# Designing a minibinder for a gamma-butyrobetaine hydroxylase-like domain

Target sequence: MRPLRIELHKQDYLEIEWDDGKIHKYPLKFLRDESPDAGNKGETILWKHYAPPPKGPEKPGMYEIESITPVGNYAIQIKWKDGYDYGIYSWEALRKFGEYLELKDNLHQDFDNH

Starting binder sequence: QNNKDVLRIVILMAMVGDAFLYLIIYIDDNGNILYVEKKPDKPLSPKEKKKLEKELEKKLKKFLKELKKEKKKKQ

Predicted starting complex, target first:
């Protein structure tokens, strides 16, 4: 399973058209949360007082993509505008994520239409 | 919203055998193409390059057609 097109839409979501005709959409927050994590979860260090992560101001660019770089013939690397660049996403992982998100969205869509 | 901070990045890809060629298109918030990069996954033979570039050109034409539709709908 290989992508034909990968598109970042207005810093809102990533879209992938696959070679079997499927199209998947990935919220950027989802992609950031599924990346390898050293500091993007907003955890509080116990001996250092922080308020819980506010829902307001985030780290600037934390959920915005600066660049997408192909890695060999099997993945993309995503660099985020806050400087985080550990995210390497294989086609296999992106396909599994896309199928999960598609199923989740279809369930919620049925509730909204009735 | 026509916010200049909004950027679209489109990656089109073609494959022949094990060789990939990526076309990376950067688009501003008005739908204008700012620049384009071509990135092979490895050095390409002339035959592979020709085939991959032909496939990418087809995909680029399809994408540009859709981009024009989006600009007309926005107006």
């Amino acid at each position: 399973m290989r992508p034909l097109r990968i598109e970042l839409h207005k810093q809102d979501y990533l879209e992938i058209e696959w070679d079997d005709g499927k199209i998947h959409k990935y919220p950027l927050k989802f992609l950031r949360d599924e990346s390898p994590d050293a500091g993007n979860k907003g955890e509080t260090i116990l001996w250092k007082h922080y308020a819980p992560p506010p829902k307001g101001p985030e780290k600037p660019g934390m959920y915005e993509i600066e660049s997408i770089t192909p890695v060999g013939n099997y993945a993309i690397q995503i660099k985020w505008k806050d400087g985080y660049d550990y995210g390497i996403y294989s086609w296999e992982a992106l396909r599994k994520f896309g199928e999960y998100l598609e199923l989740k969205d279809n369930l919620h869509q049925d509730f909204d239409n009735h | 919203q026509n916010n200049k901070d909004v950027l679209r990045i489109v990656i089109l890809m073609a494959m022949v055998g094990d060789a990939f060629l990526y076309l990376i298109i950067y688009i501003d918030d008005n739908g204008n193409i700012l620049y384009v990069e071509k990135k092979p996954d490895k050095p390409l033979s002339p035959k592979e390059k020709k085939k991959l570039e032909k496939e990418l050109e087809k995909k680029l034409k399809k994408f540009l057609k859709e981009l024009k539709k989006e600009k007309k709908k926005k107006q």

The target is a bacterial gamma-butyrobetaine hydroxylase-like N-terminal domain-containing protein. The first strand of the 75-residue binder pairs with the target strand running from Leu4 to His9, while its second strand lies against target Pro70, Gly72 and Asn73. All structures and outcomes here are computational predictions, untested by experiment.

Each variant is compared with the working design, the best one so far. Residues belong to the binder unless marked as the target's.

## Variant 1: R8E, I11Q and D18H

Arg8 forms a salt bridge with target Glu7. Ile11 makes a backbone hydrogen bond with target Ile6 and rests against target Ile68, while Asp18 grazes target Asn73. The mutations are predicted to destabilize the complex greatly, and no reliable binding mode emerges. Like charges at Glu8 and a polar glutamine among hydrophobic neighbors are both plausible causes.

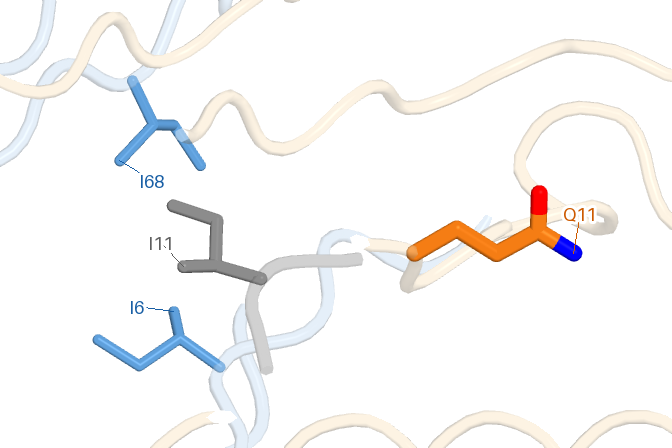
I11Q overlaid on the earlier pose near target Ile6 and Ile68, with the old side chain gray, the new one orange and target residues blue. Each close-up shows one of several predicted models, with close polar atoms joined by dashes; the text counts only contacts that most of the models share.

## Variant 2: I11Y and F63M

Ile11, beside target Ile68, changes along with helical Phe63, which only brushes target Glu7. A large destabilization is predicted. Tyr11 actually adds contacts, reaching target Ile6 and Pro70 and hydrogen-bonding to the backbone of target Ile68, while Met63 makes no lasting contact. The contacts alone do not explain the loss.

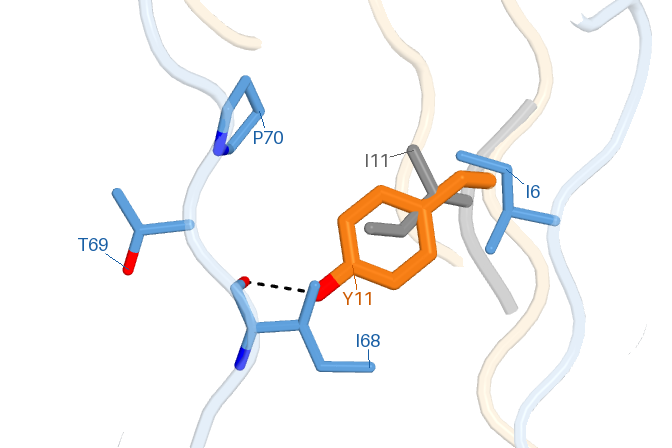
I11Y with target Ile6, Ile68, Thr69 and Pro70.

## Variant 3: I9M and L12P

Ile9 meets target Leu8 through both backbone and side chain, and Leu12 leans on target Arg5. This pair is predicted to destabilize the complex severely, leaving its arrangement uncertain. Proline lacks an amide hydrogen and fits poorly within a sheet, so it may disrupt the pairing strand.

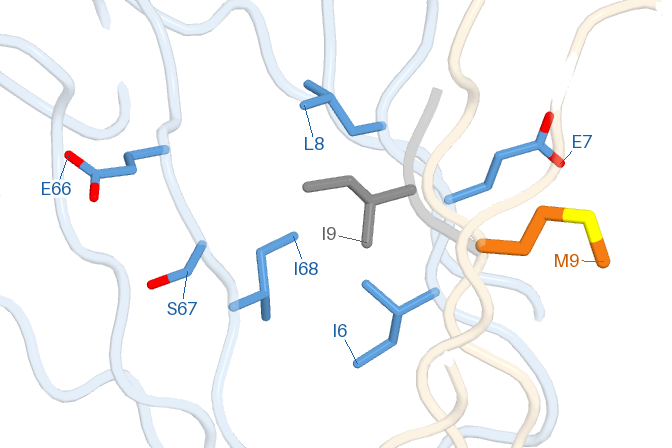
I9M overlaid on the earlier pose near target Ile6, Leu8 and Ile68.

## Variant 4: R8M and I11Q

Methionine replaces Arg8, the partner of target Glu7, and glutamine replaces Ile11, the neighbor of target Ile68. The complex is predicted to be far less stable, with no dependable pose. Since methionine is neutral, charge repulsion is not needed for such a loss. Removing the salt bridge or the hydrophobic contact may suffice.

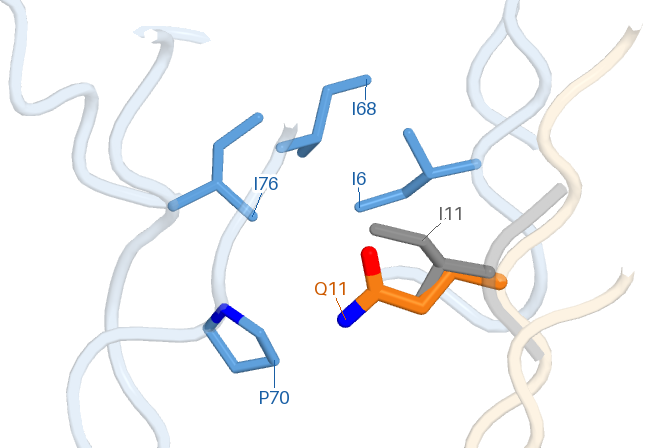
I11Q with target Ile6, Ile68, Pro70 and Ile76.

## Variant 5: L7R, M13N and D41E

Leu7 skims target Leu8 and Lys10, and Asp41 has no steady partner. Met13 touches target Pro3 and pairs with the backbone of target Leu4. The model predicts strong destabilization. Arg7 gains a backbone hydrogen bond with target Lys10 and Glu41 reaches target Gly72, but Asn13 retains only a hydrogen bond to the backbone of target Pro3. Losing methionine's packing and strand pairing may outweigh the gains.

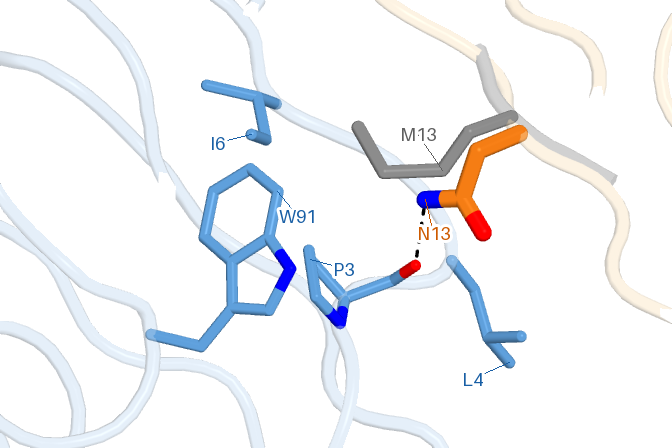
M13N with target Pro3, Leu4, Ile6 and Trp91.

## Variant 6: L12I and F20V

Leu12 contacts target Arg5, and Phe20 contacts target Asn73. These mutations are predicted to stabilize the complex, and the variant becomes the working design. Ile12 only grazes target Leu4, Val20 keeps the contact with target Asn73, and Asp41 now meets target Gly72. Both new residues are β-branched and favor strands, which could explain a gain with so little added contact.

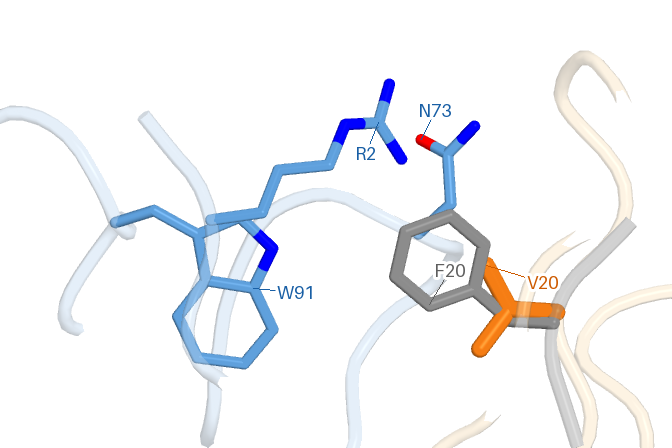
F20V with target Arg2, Asn73 and Trp91.

## Variant 7: I9F, I11L and M13A

Ile9 touches target Leu8, Ile11 touches target Ile68, and Met13 touches target Pro3 and Ile6. Changing all three is predicted to destabilize the complex sharply. Their backbone hydrogen bonds survive, Phe9 reaches target Ile68, and Leu11 shifts to target Ile6 and Pro70. However, Ala13 loses methionine's packing and Val10 leaves target Arg5. Strand pairing apparently needs well-fitted side chains as well.

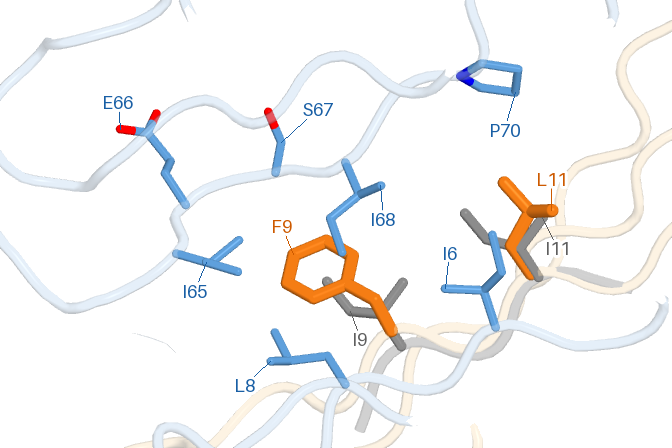
I9F and I11L with target residues including Ile6, Leu8, Ile68 and Pro70.

## Variant 8: R8I, D18R and Y22H

In the working design, Arg8 pairs with target Glu7, and Asp18 has a backbone-mediated hydrogen bond with target Asn73. Tyr22 lies against target Pro70 and Trp91 and hydrogen-bonds to the backbone of target Gly72. The prediction is a much less stable complex without a trustworthy pose. Isoleucine cannot form the salt bridge, and histidine may be too short to replace tyrosine.

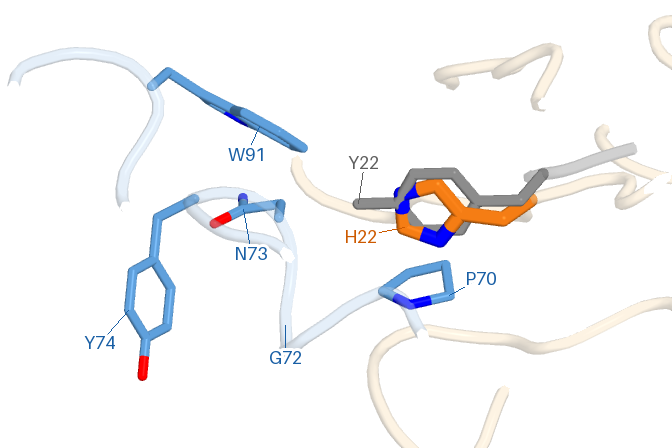
Y22H with target Pro70, Gly72, Asn73, Tyr74 and Trp91.

## Variant 9: I9N and I24A

Ile9 and Ile24 supply hydrophobic contacts with target Leu8 and Pro70, respectively. Their replacement is predicted to destabilize the complex substantially. Asn9 stays on target Leu8, and Met13 and Met15 reach target Trp91, but Ala24 loses touch with the target. Tyr22 and Asp41 also let go of target Gly72, suggesting a looser fit around that loop.

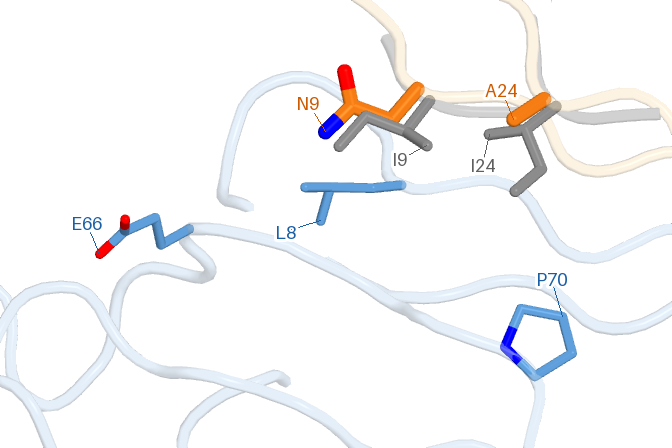
I9N and I24A with target Leu8, Glu66 and Pro70.

## Variant 10: V20Y and K39Q

Val20 sits against target Asn73, while Lys39 lightly touches target Thr69 and Pro70. The pair is predicted to destabilize the complex. Tyr20 adds a contact with target Gly72, and Gln39 remains peripheral. Elsewhere, Met13 leaves target Pro3 and Ile6, and Asp18 loses its hydrogen bond, which may offset the added packing.

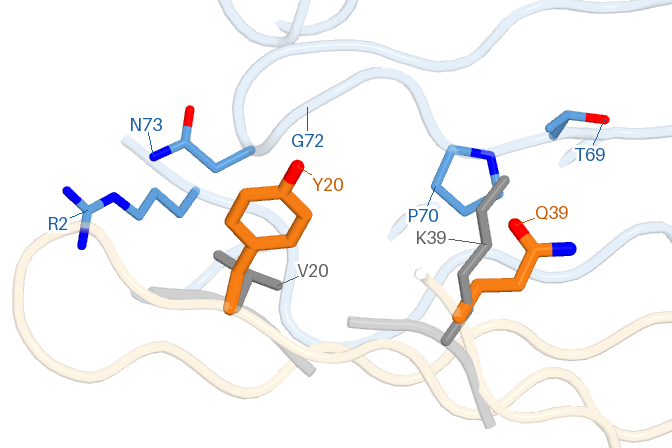
V20Y and K39Q with target Arg2, Thr69, Pro70, Gly72 and Asn73.

## Variant 11: I11F, Y22L and D41H

Here Ile11 contacts target Ile68, Tyr22 spans target Pro70, Gly72 and Trp91, and Asp41 adjoins target Gly72 and Asn73. A major loss of stability is predicted, and the binder has no convincing placement. Phenylalanine may fit poorly at position 11, and leucine lacks tyrosine's ring and hydroxyl.

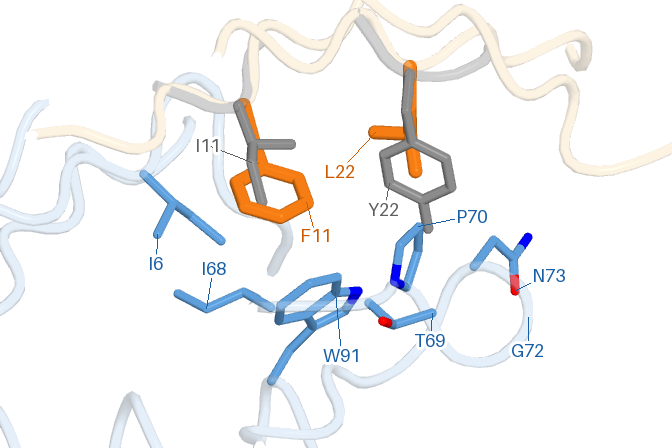
I11F and Y22L with target residues including Ile68, Pro70, Gly72 and Trp91.

## Variant 12: L7D, M15Q and K59M

Leu7 has only glancing contact with target Leu8 and Lys10, as does Lys59 with target Leu4. Met15 rests on target Arg2. Together the mutations are predicted to stabilize the complex, so all three enter the working design.

Asp7 lies against target Lys10 and pairs with its backbone, Gln15 stays on target Arg2, and Met59 meets target Leu4. Met13 leaves target Ile6 but gains target Trp91 and a hydrogen bond with target Arg2. The pairing seems to extend at both ends, and aspartate may suit the nearby lysine's charge, though no mutation can be credited alone.

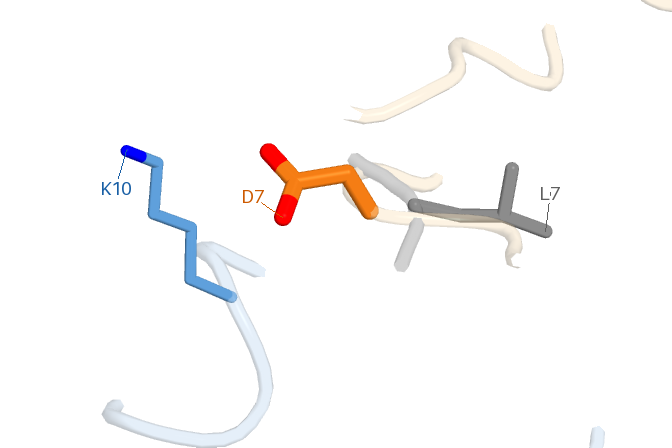
L7D with target Lys10.

## Variant 13: I9M and I11V

Ile9 and Ile11 cover target Leu8 and Ile68, respectively. These conservative mutations are predicted to destabilize the complex. Both backbone bonds persist, but Met9 moves from target Leu8 to target Ile68, and the shorter Val11 loses its packing. Shape probably matters here as well as hydrophobicity.

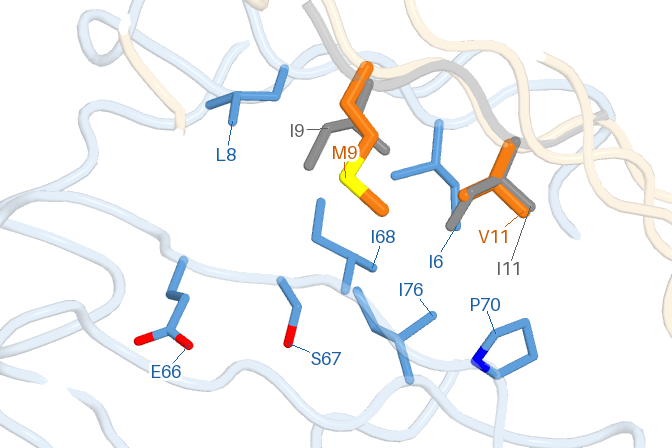
I9M and I11V with target residues including Ile6, Leu8 and Ile68.

## Variant 14: D7P and V10E

Asp7 engages target Lys10, and Val10 lies across target Arg5 and Glu7. Predicted stability falls. Pro7 keeps the backbone bond but loses the packing, while Glu10 leaves target Arg5 and sits near target Glu7, where like charges probably repel. Met13 also loses its hydrogen bond with target Arg2.

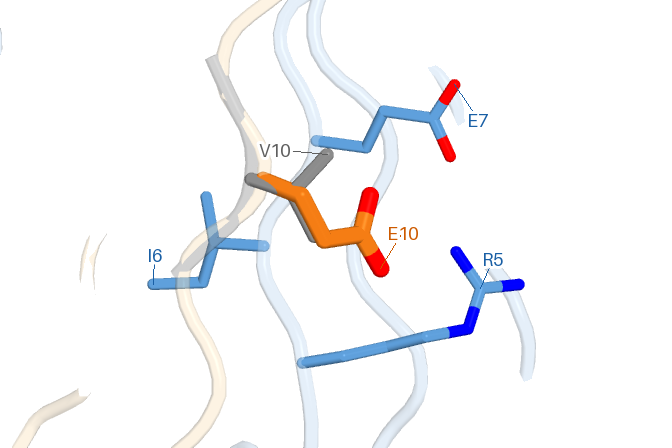
V10E with target Arg5, Ile6 and Glu7.

## Variant 15: I12F and V20Y

Ile12 makes slight contact with target Leu4, and Val20 touches target Asn73. The two aromatic replacements are predicted to stabilize the complex and join the working design. Phe12 lies against target Arg5, Tyr20 covers target Gly72 and Asn73, and Met13 adds packing against target Arg2. Aromatic rings often sit well on arginine, which may help. V20Y also appeared in the less stable variant 10, so its value may depend on the accompanying mutations.

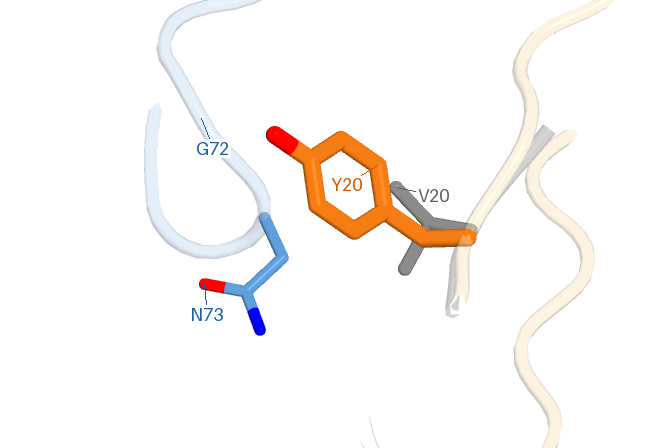
V20Y with target Gly72 and Asn73.

## Variant 16: I9P, M13Q and E55D

Ile9 pairs with target Leu8, and Glu55 brushes target Arg2. Met13 now contacts target Arg2, Pro3, Asn73 and Trp91 and pairs with target Leu4. The mutations are predicted to destabilize the complex greatly. Pro9 retains its contacts, but Gln13 keeps only the backbone bond with target Leu4, Asp55 has no steady partner, and Asp7 releases target Lys10. Gln15 gains a hydrogen bond to target Arg2, yet both ends of the strand appear loosened.

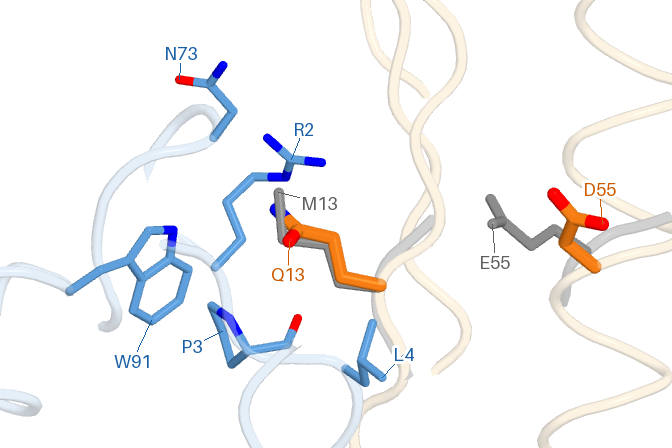
M13Q and E55D with target Arg2, Pro3, Leu4, Asn73 and Trp91.

## The resulting design

Variant 15 is the best overall. It differs from the start by L7D, L12F, M15Q, F20Y and K59M, and is predicted to form a far more stable complex with a confidently modelled interface.

Final binder sequence: QNNKDVDRIVIFMAQVGDAYLYLIIYIDDNGNILYVEKKPDKPLSPKEKKKLEKELEKMLKKFLKELKKEKKKKQ

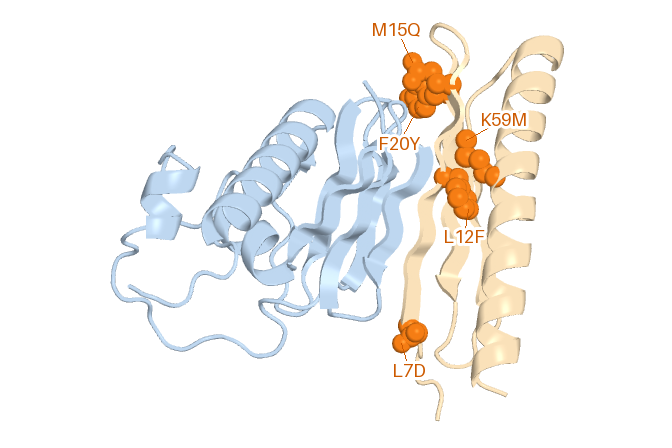
The final complex, with the target pale blue, the binder pale orange and side chains that differ from the start as orange spheres.

## What this target wants from a binder

The predictions favor a strand whose positions 7, 9, 11 and 13 pair with the backbone of target Lys10, Leu8, Ile6 and Leu4. Its preferred hydrophobic side chains are isoleucine at 9 and 11 and a long, flexible methionine at 13. Between them, Arg8 complements target Glu7, Val10 spans target Arg5 and Glu7, and Phe12 covers target Arg5. Polar Asp7 and Gln15 suit the ends, beside target Lys10 and Arg2.

On the second strand, the models favor Tyr22, with a ring for target Pro70 and Trp91 and a hydroxyl for the Gly72 backbone, supported by hydrophobic Ile24. Position 20 accepts valine or tyrosine, depending on context.

The predictions argue against proline in the pairing strand, acidic residues near target Glu7, loss of Arg8, reshaping Ile9 or Ile11, and small or polar replacements for Met13. Because every variant combines mutations, these preferences are inferred from patterns, and none is established for a single residue alone.